User: The target is the bacterial antitoxin SocA-like Panacea domain-containing protein.

Target sequence: MSNKEELMMANADLMTIVAHAKKIGWNSISVSTLQRVIYLMKVLYSFSHDTENEFKLYHFSVTIFGPYSDLVYKSLAFLLSSQRLLGDIDGDVYQNSSDGVDTISDEKQKWIDVIFLILGKYGESKIFSFIINDPQYEQSVKANLSSEISTDLENDTLKVLHDFKKAFEETLVDTSTISKEEYISLYFDYLFSQIISRR

Starting minibinder: MIKLTEEEKEAIKKLAEYGKTHSKEETIKKAVKFLKDIAEDNKYDPKEQRRLIRIFFIAALAVIDGYSYEEILELLQ

Here is the predicted structure of the unmutated complex.
Amino acid sequence: MSNKEELMMANADLMTIVAHAKKIGWNSISVSTLQRVIYLMKVLYSFSHDTENEFKLYHFSVTIFGPYSDLVYKSLAFLLSSQRLLGDIDGDVYQNSSDGVDTISDEKQKWIDVIFLILGKYGESKIFSFIINDPQYEQSVKANLSSEISTDLENDTLKVLHDFKKAFEETLVDTSTISKEEYISLYFDYLFSQIISRR
Amino acid sequence: MIKLTEEEKEAIKKLAEYGKTHSKEETIKKAVKFLKDIAEDNKYDPKEQRRLIRIFFIAALAVIDGYSYEEILELLQ
């Protein structure tokens, strides 16, 4: 995929995500939260999908402000310079009310909807705490990284979710009604419980 | 803010001890077995099943992460 094609895909993703944040009552969303949300979308994607990761184009590294993708930053800079997004590259952004969103795949749209439904329960302020408690992010921090954070099927976050799904399906008589979205929601519930209990 | 029955607390206590000597996968399976037994006692009431799933999912993860019984109860409050 060319750099121009990746930027066009990232632009569509970012416009969709920012528009969705507005729908759940977030008048704006910080640039660092966008990085964190797209990171979570990428890390968790393979749990719910057997197909190629729709967020594979994003490559994240560890920073003191959380996961960082250069493609996300470049996309946000472009959308701000073209006034499709308003706000500040170093702060919060929001959709220009006169603009719509670009078309993205149905699978990507559904995934964004799922993640925002879950994250909307907790609000923007808790997302950073979810990141630092994510097993894969923690492992990358401990490895003292200059390297890209792995988000493939063997990453520590997916391993946790996979082990639970396997155990539920092997033990409970009627687990066919537990959706993949419910497993992810339970995962975020646990992360939230840790945040509260850790003072 | 989950109010736990005494049966649920006893199961969580047993799970915390079990996890000290068993693998992560074994601990998860044990937690789900406790859930199943309690759900059967409640005649598989759907609201209770959903509540129990949340309780034992959190408890199993906490045992795997090394939390004590008392710490697990705090996580579930």

Advisor: All the complexes discussed here are computed models, and the binding outcomes drawn from them are predictions, not measurements.

User: With the starting design as the reference, what does lysine in place of the binder's Phe57 do?

Advisor: The variant ranks far worse and is dropped. Phe57, on the binder's third helix, lies against the target's Phe164, Leu186 and Tyr187. With lysine, no reliable binding arrangement emerges, probably because a charged group is costly to bury in this hydrophobic patch.

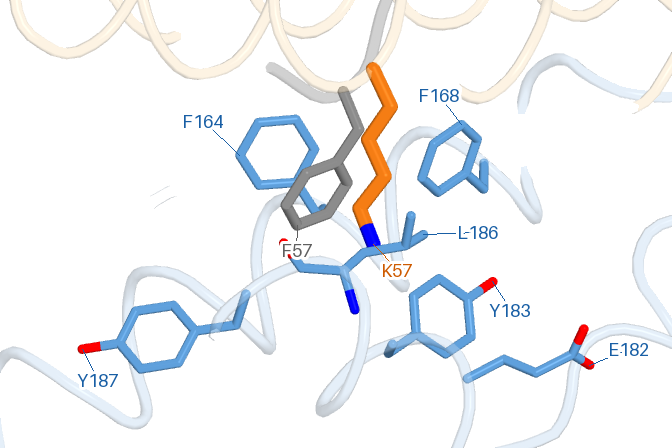
Lysine (orange) in place of Phe57 (gray), overlaid on the reference pose near target Phe164, Leu186 and Tyr187 (blue). Dashes in these pictures mark polar contacts in a single prediction; the text counts only contacts that most of the models share.

User: What about aspartate in place of Glu25, on the second helix?

Advisor: The ranking hardly moves, so the reference stays. Glutamate forms a salt bridge with the target's Lys166, whereas the shorter aspartate sits near the like-charged Asp163. Binder Arg50 also gains a hydrogen bond to the backbone of target Thr177. The Lys166 bridge appears dispensable.

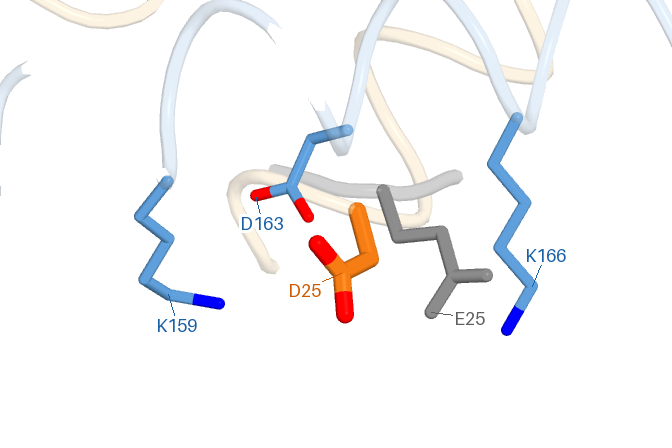
Aspartate in place of Glu25, with target Lys159, Asp163 and Lys166.

User: And serine in place of Leu61, on the third helix?

Advisor: This ranks far better and becomes the reference. Leucine touches the target's Phe164 and Tyr190. Serine gives up Phe164 but stays against Tyr190, adding a hydrogen bond to it that involves the backbone, and binder Asp65 now rests against that tyrosine too. A smaller side chain may let the helix settle more comfortably around the ring.

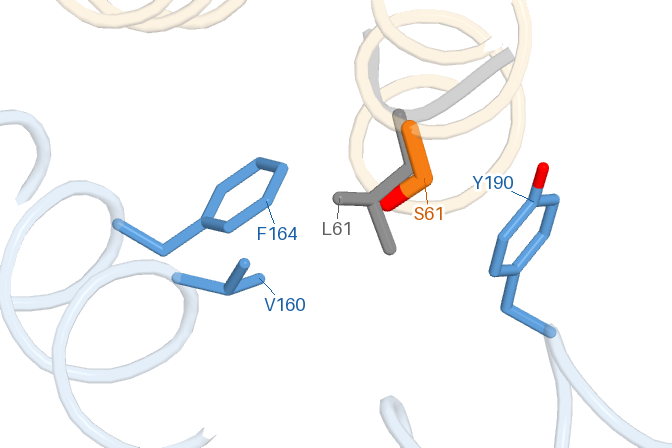
Serine in place of Leu61, with target Val160, Phe164 and Tyr190.

User: Suppose we combine arginine in place of Lys36, phenylalanine in place of Ile58, leucine in place of Ser61 and phenylalanine in place of Tyr67.

Advisor: Together they rank far worse, and none is kept. Arg36 retains lysine's contacts with the target's Thr171 and Leu172, and Phe58 reaches Ser193 as well as Tyr190. Leu61 adds target Val160 but loses the hydrogen bond to Tyr190. In the binder's loop, Phe67 lacks the hydroxyl that bonds to target Gln194. Undoing the favorable serine is a likely contributor, though the four effects cannot be separated.

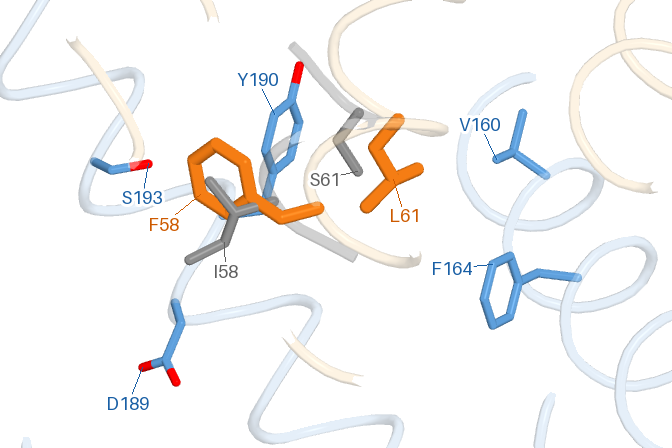
Leucine in place of Ser61 and phenylalanine in place of Ile58, with target Val160, Phe164, Tyr190 and Ser193.

User: How does aspartate in place of Ala60 fare?

Advisor: It ranks far worse, so alanine stays. Its methyl group, on the third helix, meets the target's Phe164, and with aspartate the complex cannot be modeled with confidence. A larger, negatively charged group presumably fits poorly against that ring.

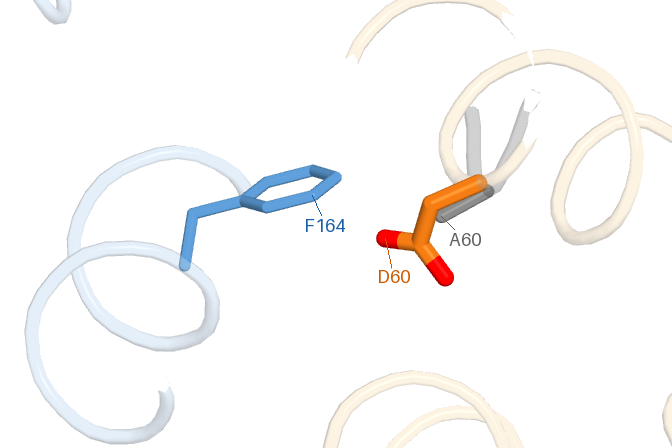
Aspartate in place of Ala60, overlaid on the reference pose beside target Phe164.

User: What happens with methionine in place of Arg50, on the same helix?

Advisor: The variant ranks about level with the reference and is not adopted. Arginine's salt bridge to the target's Glu182 gives way to a glancing contact, and binder Ile53 loses touch with target Leu186. This charge pair seems to contribute little.

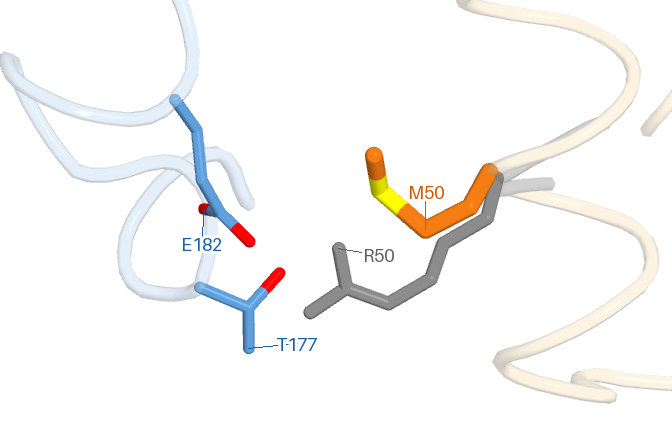
Methionine in place of Arg50, with target Thr177 and Glu182.

User: And alanine in place of Val32, on the second helix?

Advisor: That ranks far better, making it the new reference. Valine contacts the target's Ala167, Phe168, Thr171 and Leu172, and alanine keeps all but Leu172. The bridge from binder Glu25 to Lys166 also goes, as does Ile53's contact with Leu186. These losses do not explain the gain, but branched valine may be too bulky where the two helices meet.

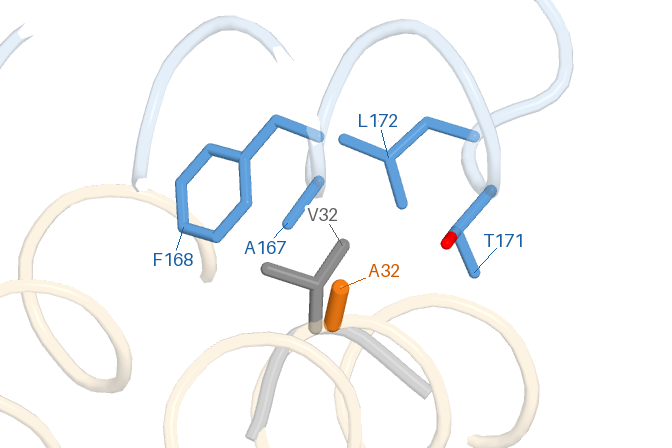
Alanine in place of Val32, with target Ala167, Phe168, Thr171 and Leu172.

User: What about glutamate in place of Ala32, methionine in place of Lys36, glutamine in place of Arg54 and isoleucine in place of Phe57?

Advisor: The combination ranks far worse and is discarded. It yields no trustworthy pose, so only the old contacts are known. Glutamate puts charge where alanine meets the target's Phe168, methionine replaces a contact with Thr171, glutamine cannot reproduce arginine's salt bridge to Asp189, and isoleucine removes the ring beside Phe164. Any of these could contribute.

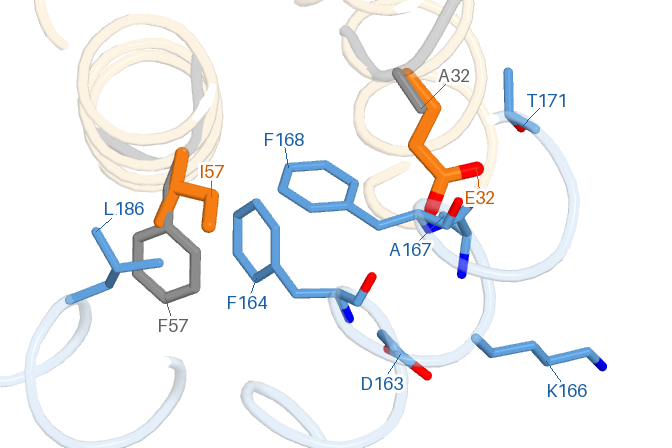
Isoleucine in place of Phe57 and glutamate in place of Ala32, overlaid on the reference pose near target Phe164, Phe168, Thr171 and Leu186.

User: Now take valine in place of Ala32, arginine in place of Lys36, leucine in place of Ser61 and phenylalanine in place of Tyr67.

Advisor: This set ranks far worse, leaving the reference as it is. Val32 and Arg36 both reach the target's Leu172, and Leu61 adds Val160 and Phe164, but the hydrogen bonds from positions 61 and 67 to Tyr190 and Gln194 disappear. Two favorable replacements are reversed here, which plausibly accounts for much of the drop. Extra hydrophobic contact does not guarantee a better fit.

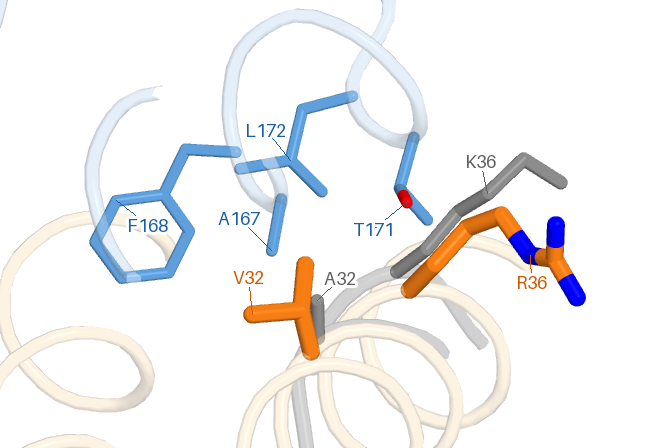
Valine in place of Ala32 and arginine in place of Lys36, with target Ala167, Phe168, Thr171 and Leu172.

User: What does valine in place of Ile72 do?

Advisor: It ranks essentially the same and is not carried forward. Neither side chain at this fourth-helix position makes lasting contact with the target, so removing a methyl group probably leaves the interface undisturbed.

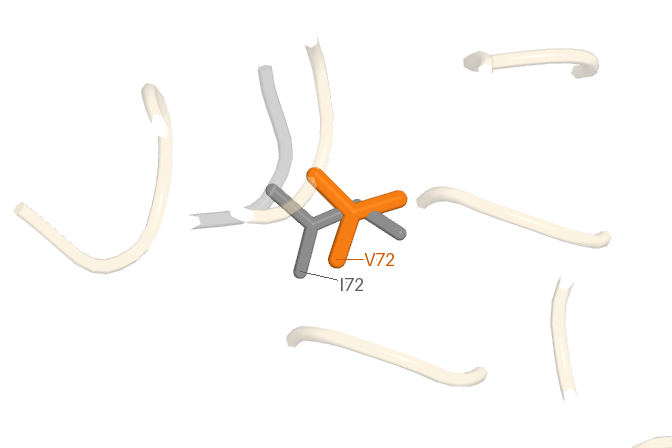
Valine in place of Ile72, with no target residue near enough to show.

User: How about methionine in place of each of Ile28, Leu35 and Ala62, plus arginine in place of Glu71?

Advisor: The variant ranks far worse and is set aside. In the reference, Ile28 lies against the target's Asp163 and Phe164, and Leu35 against Phe168 and Leu172. Ala62 only grazes Tyr190, and Glu71 has no steady partner on the target. The variant gives no dependable complex. Long methionines might disrupt the close fit, but no single replacement can be blamed.

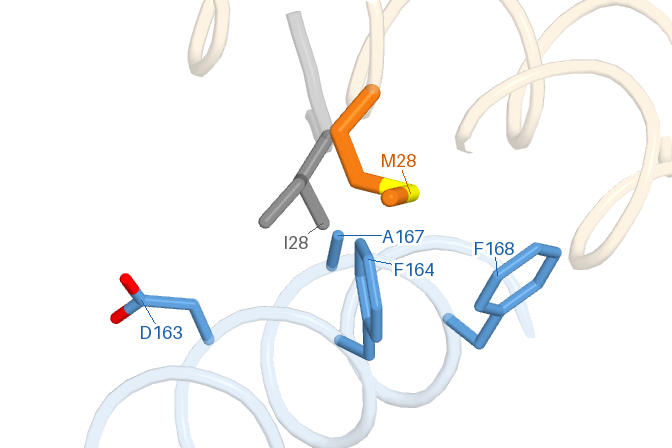
Methionine in place of Ile28, with target Asp163, Phe164, Ala167 and Phe168.

User: And leucine in place of Phe57?

Advisor: It ranks far worse, so phenylalanine remains. Leucine touches the same target residues, Phe164, Leu186 and Tyr187, although binder Asp65 no longer rests against Tyr190. Taken with the lysine result, this suggests that the site needs the size and flat face of an aromatic ring, beyond hydrophobicity alone.

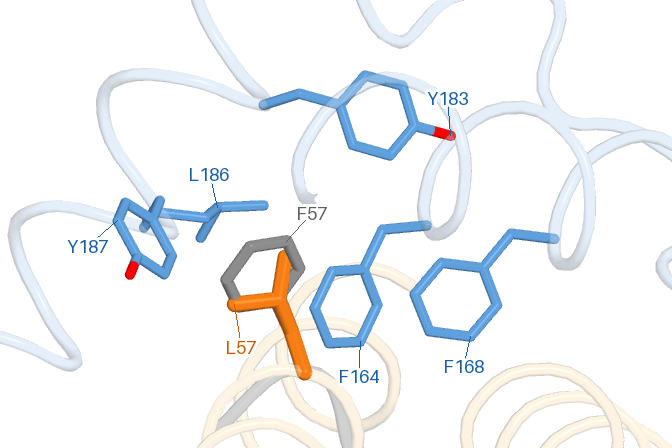
Leucine in place of Phe57, with target Phe164, Leu186 and Tyr187.

User: What about valine in place of Leu35, on the second helix?

Advisor: Valine ranks worse and is not kept. Leucine spans the target's Phe168 and Leu172, while valine reaches only Leu172. Length appears useful here, unlike at position 32, one helical turn away.

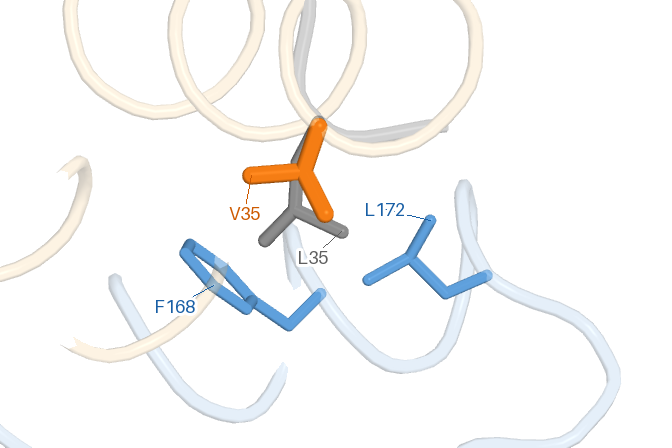
Valine in place of Leu35, with target Phe168 and Leu172.

User: How does aspartate in place of Tyr67 compare?

Advisor: It ranks far worse, and tyrosine stays. The tyrosine reaches from its loop to hydrogen bond with the target's Gln194, which aspartate scarcely brushes. Binder Asp65 also stops resting against Tyr190. Tyrosine's reach and hydroxyl probably help secure this end of the interface.

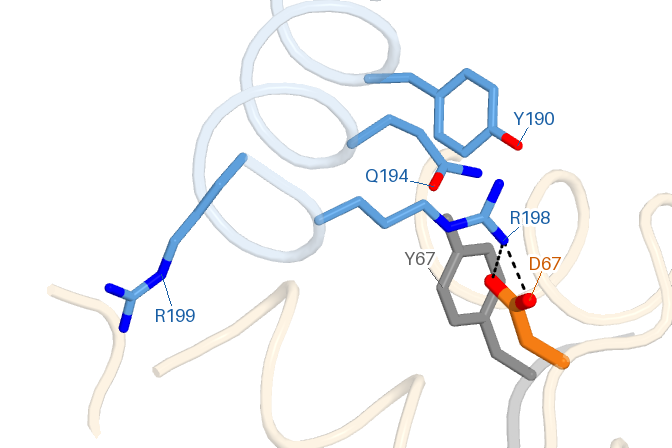
Aspartate in place of Tyr67, with target Tyr190, Gln194 and Arg198.

User: What about arginine in place of Lys24, lysine in place of Arg50, lysine in place of Glu74 and methionine in place of Leu75?

Advisor: The variant ranks better, and all four enter the reference. Arg24, on the second helix, forms a salt bridge with the target's Asp163, where lysine has no stable contact. Lys50 gives up arginine's bonds to Glu182 and the Thr177 backbone. On the fourth helix, position 74 still has no steady partner, and Met75 keeps leucine's contacts with target Ser193 and Gln194. Binder Lys29 also gains a salt bridge to Glu170, and Lys33 meets Thr171. The new charge pairs may help, but no replacement is isolated.

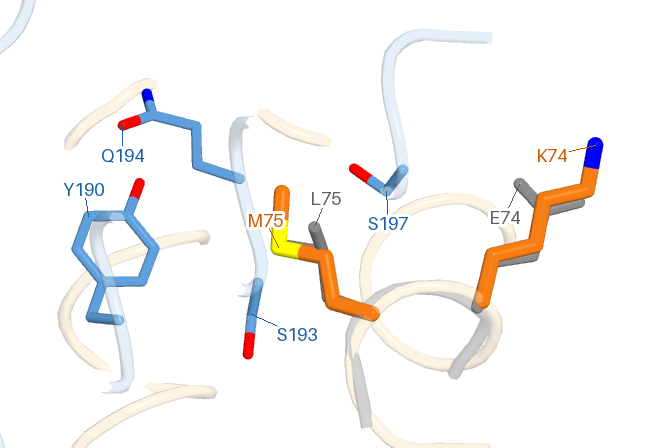
Methionine in place of Leu75 and lysine in place of Glu74, with target Tyr190, Ser193, Gln194 and Ser197.

User: Which design comes out best overall?

Advisor: This latest reference, which ranks far better than the start and has a confidently predicted interface. It carries Arg24, Ala32, Lys50, Ser61, Lys74 and Met75.

Its sequence is: MIKLTEEEKEAIKKLAEYGKTHSREETIKKAAKFLKDIAEDNKYDPKEQKRLIRIFFIAASAVIDGYSYEEILKMLQ

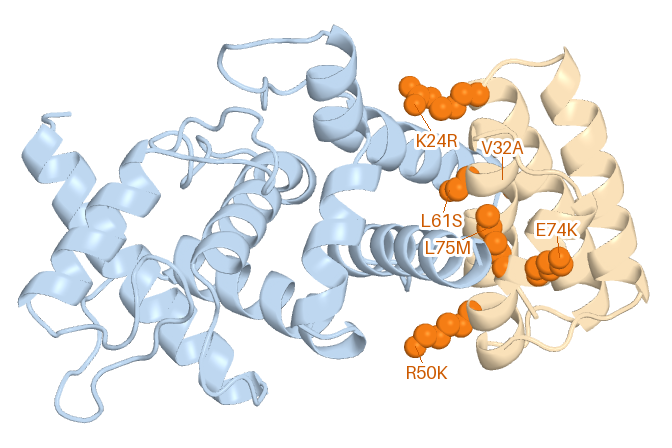
The final complex, with the target pale blue, the binder pale orange and side chains that differ from the start as orange spheres.

User: What does this target want from a binder?

Advisor: The predictions favor a close fit along the target's Phe164, Phe168, Leu186, Tyr187 and Tyr190. On the binder, that means an aromatic Phe57 in the hydrophobic patch, Leu35 long enough to reach Phe168, and small residues where the helices meet: Ala32, Ala60 and Ser61. Tyr67 supplies a hydrogen bond to target Gln194.

Binder Ile28, Ile58 and Arg54 also line the modeled interface, though none is tested alone. Positive residues facing the target's Asp163 and Glu170 may help, while the salt bridges from positions 25 and 50 look optional. The predictions argue against charge at 57 or 60, extra bulk at 32 or 61, and shorter side chains at 35, 57 or 67.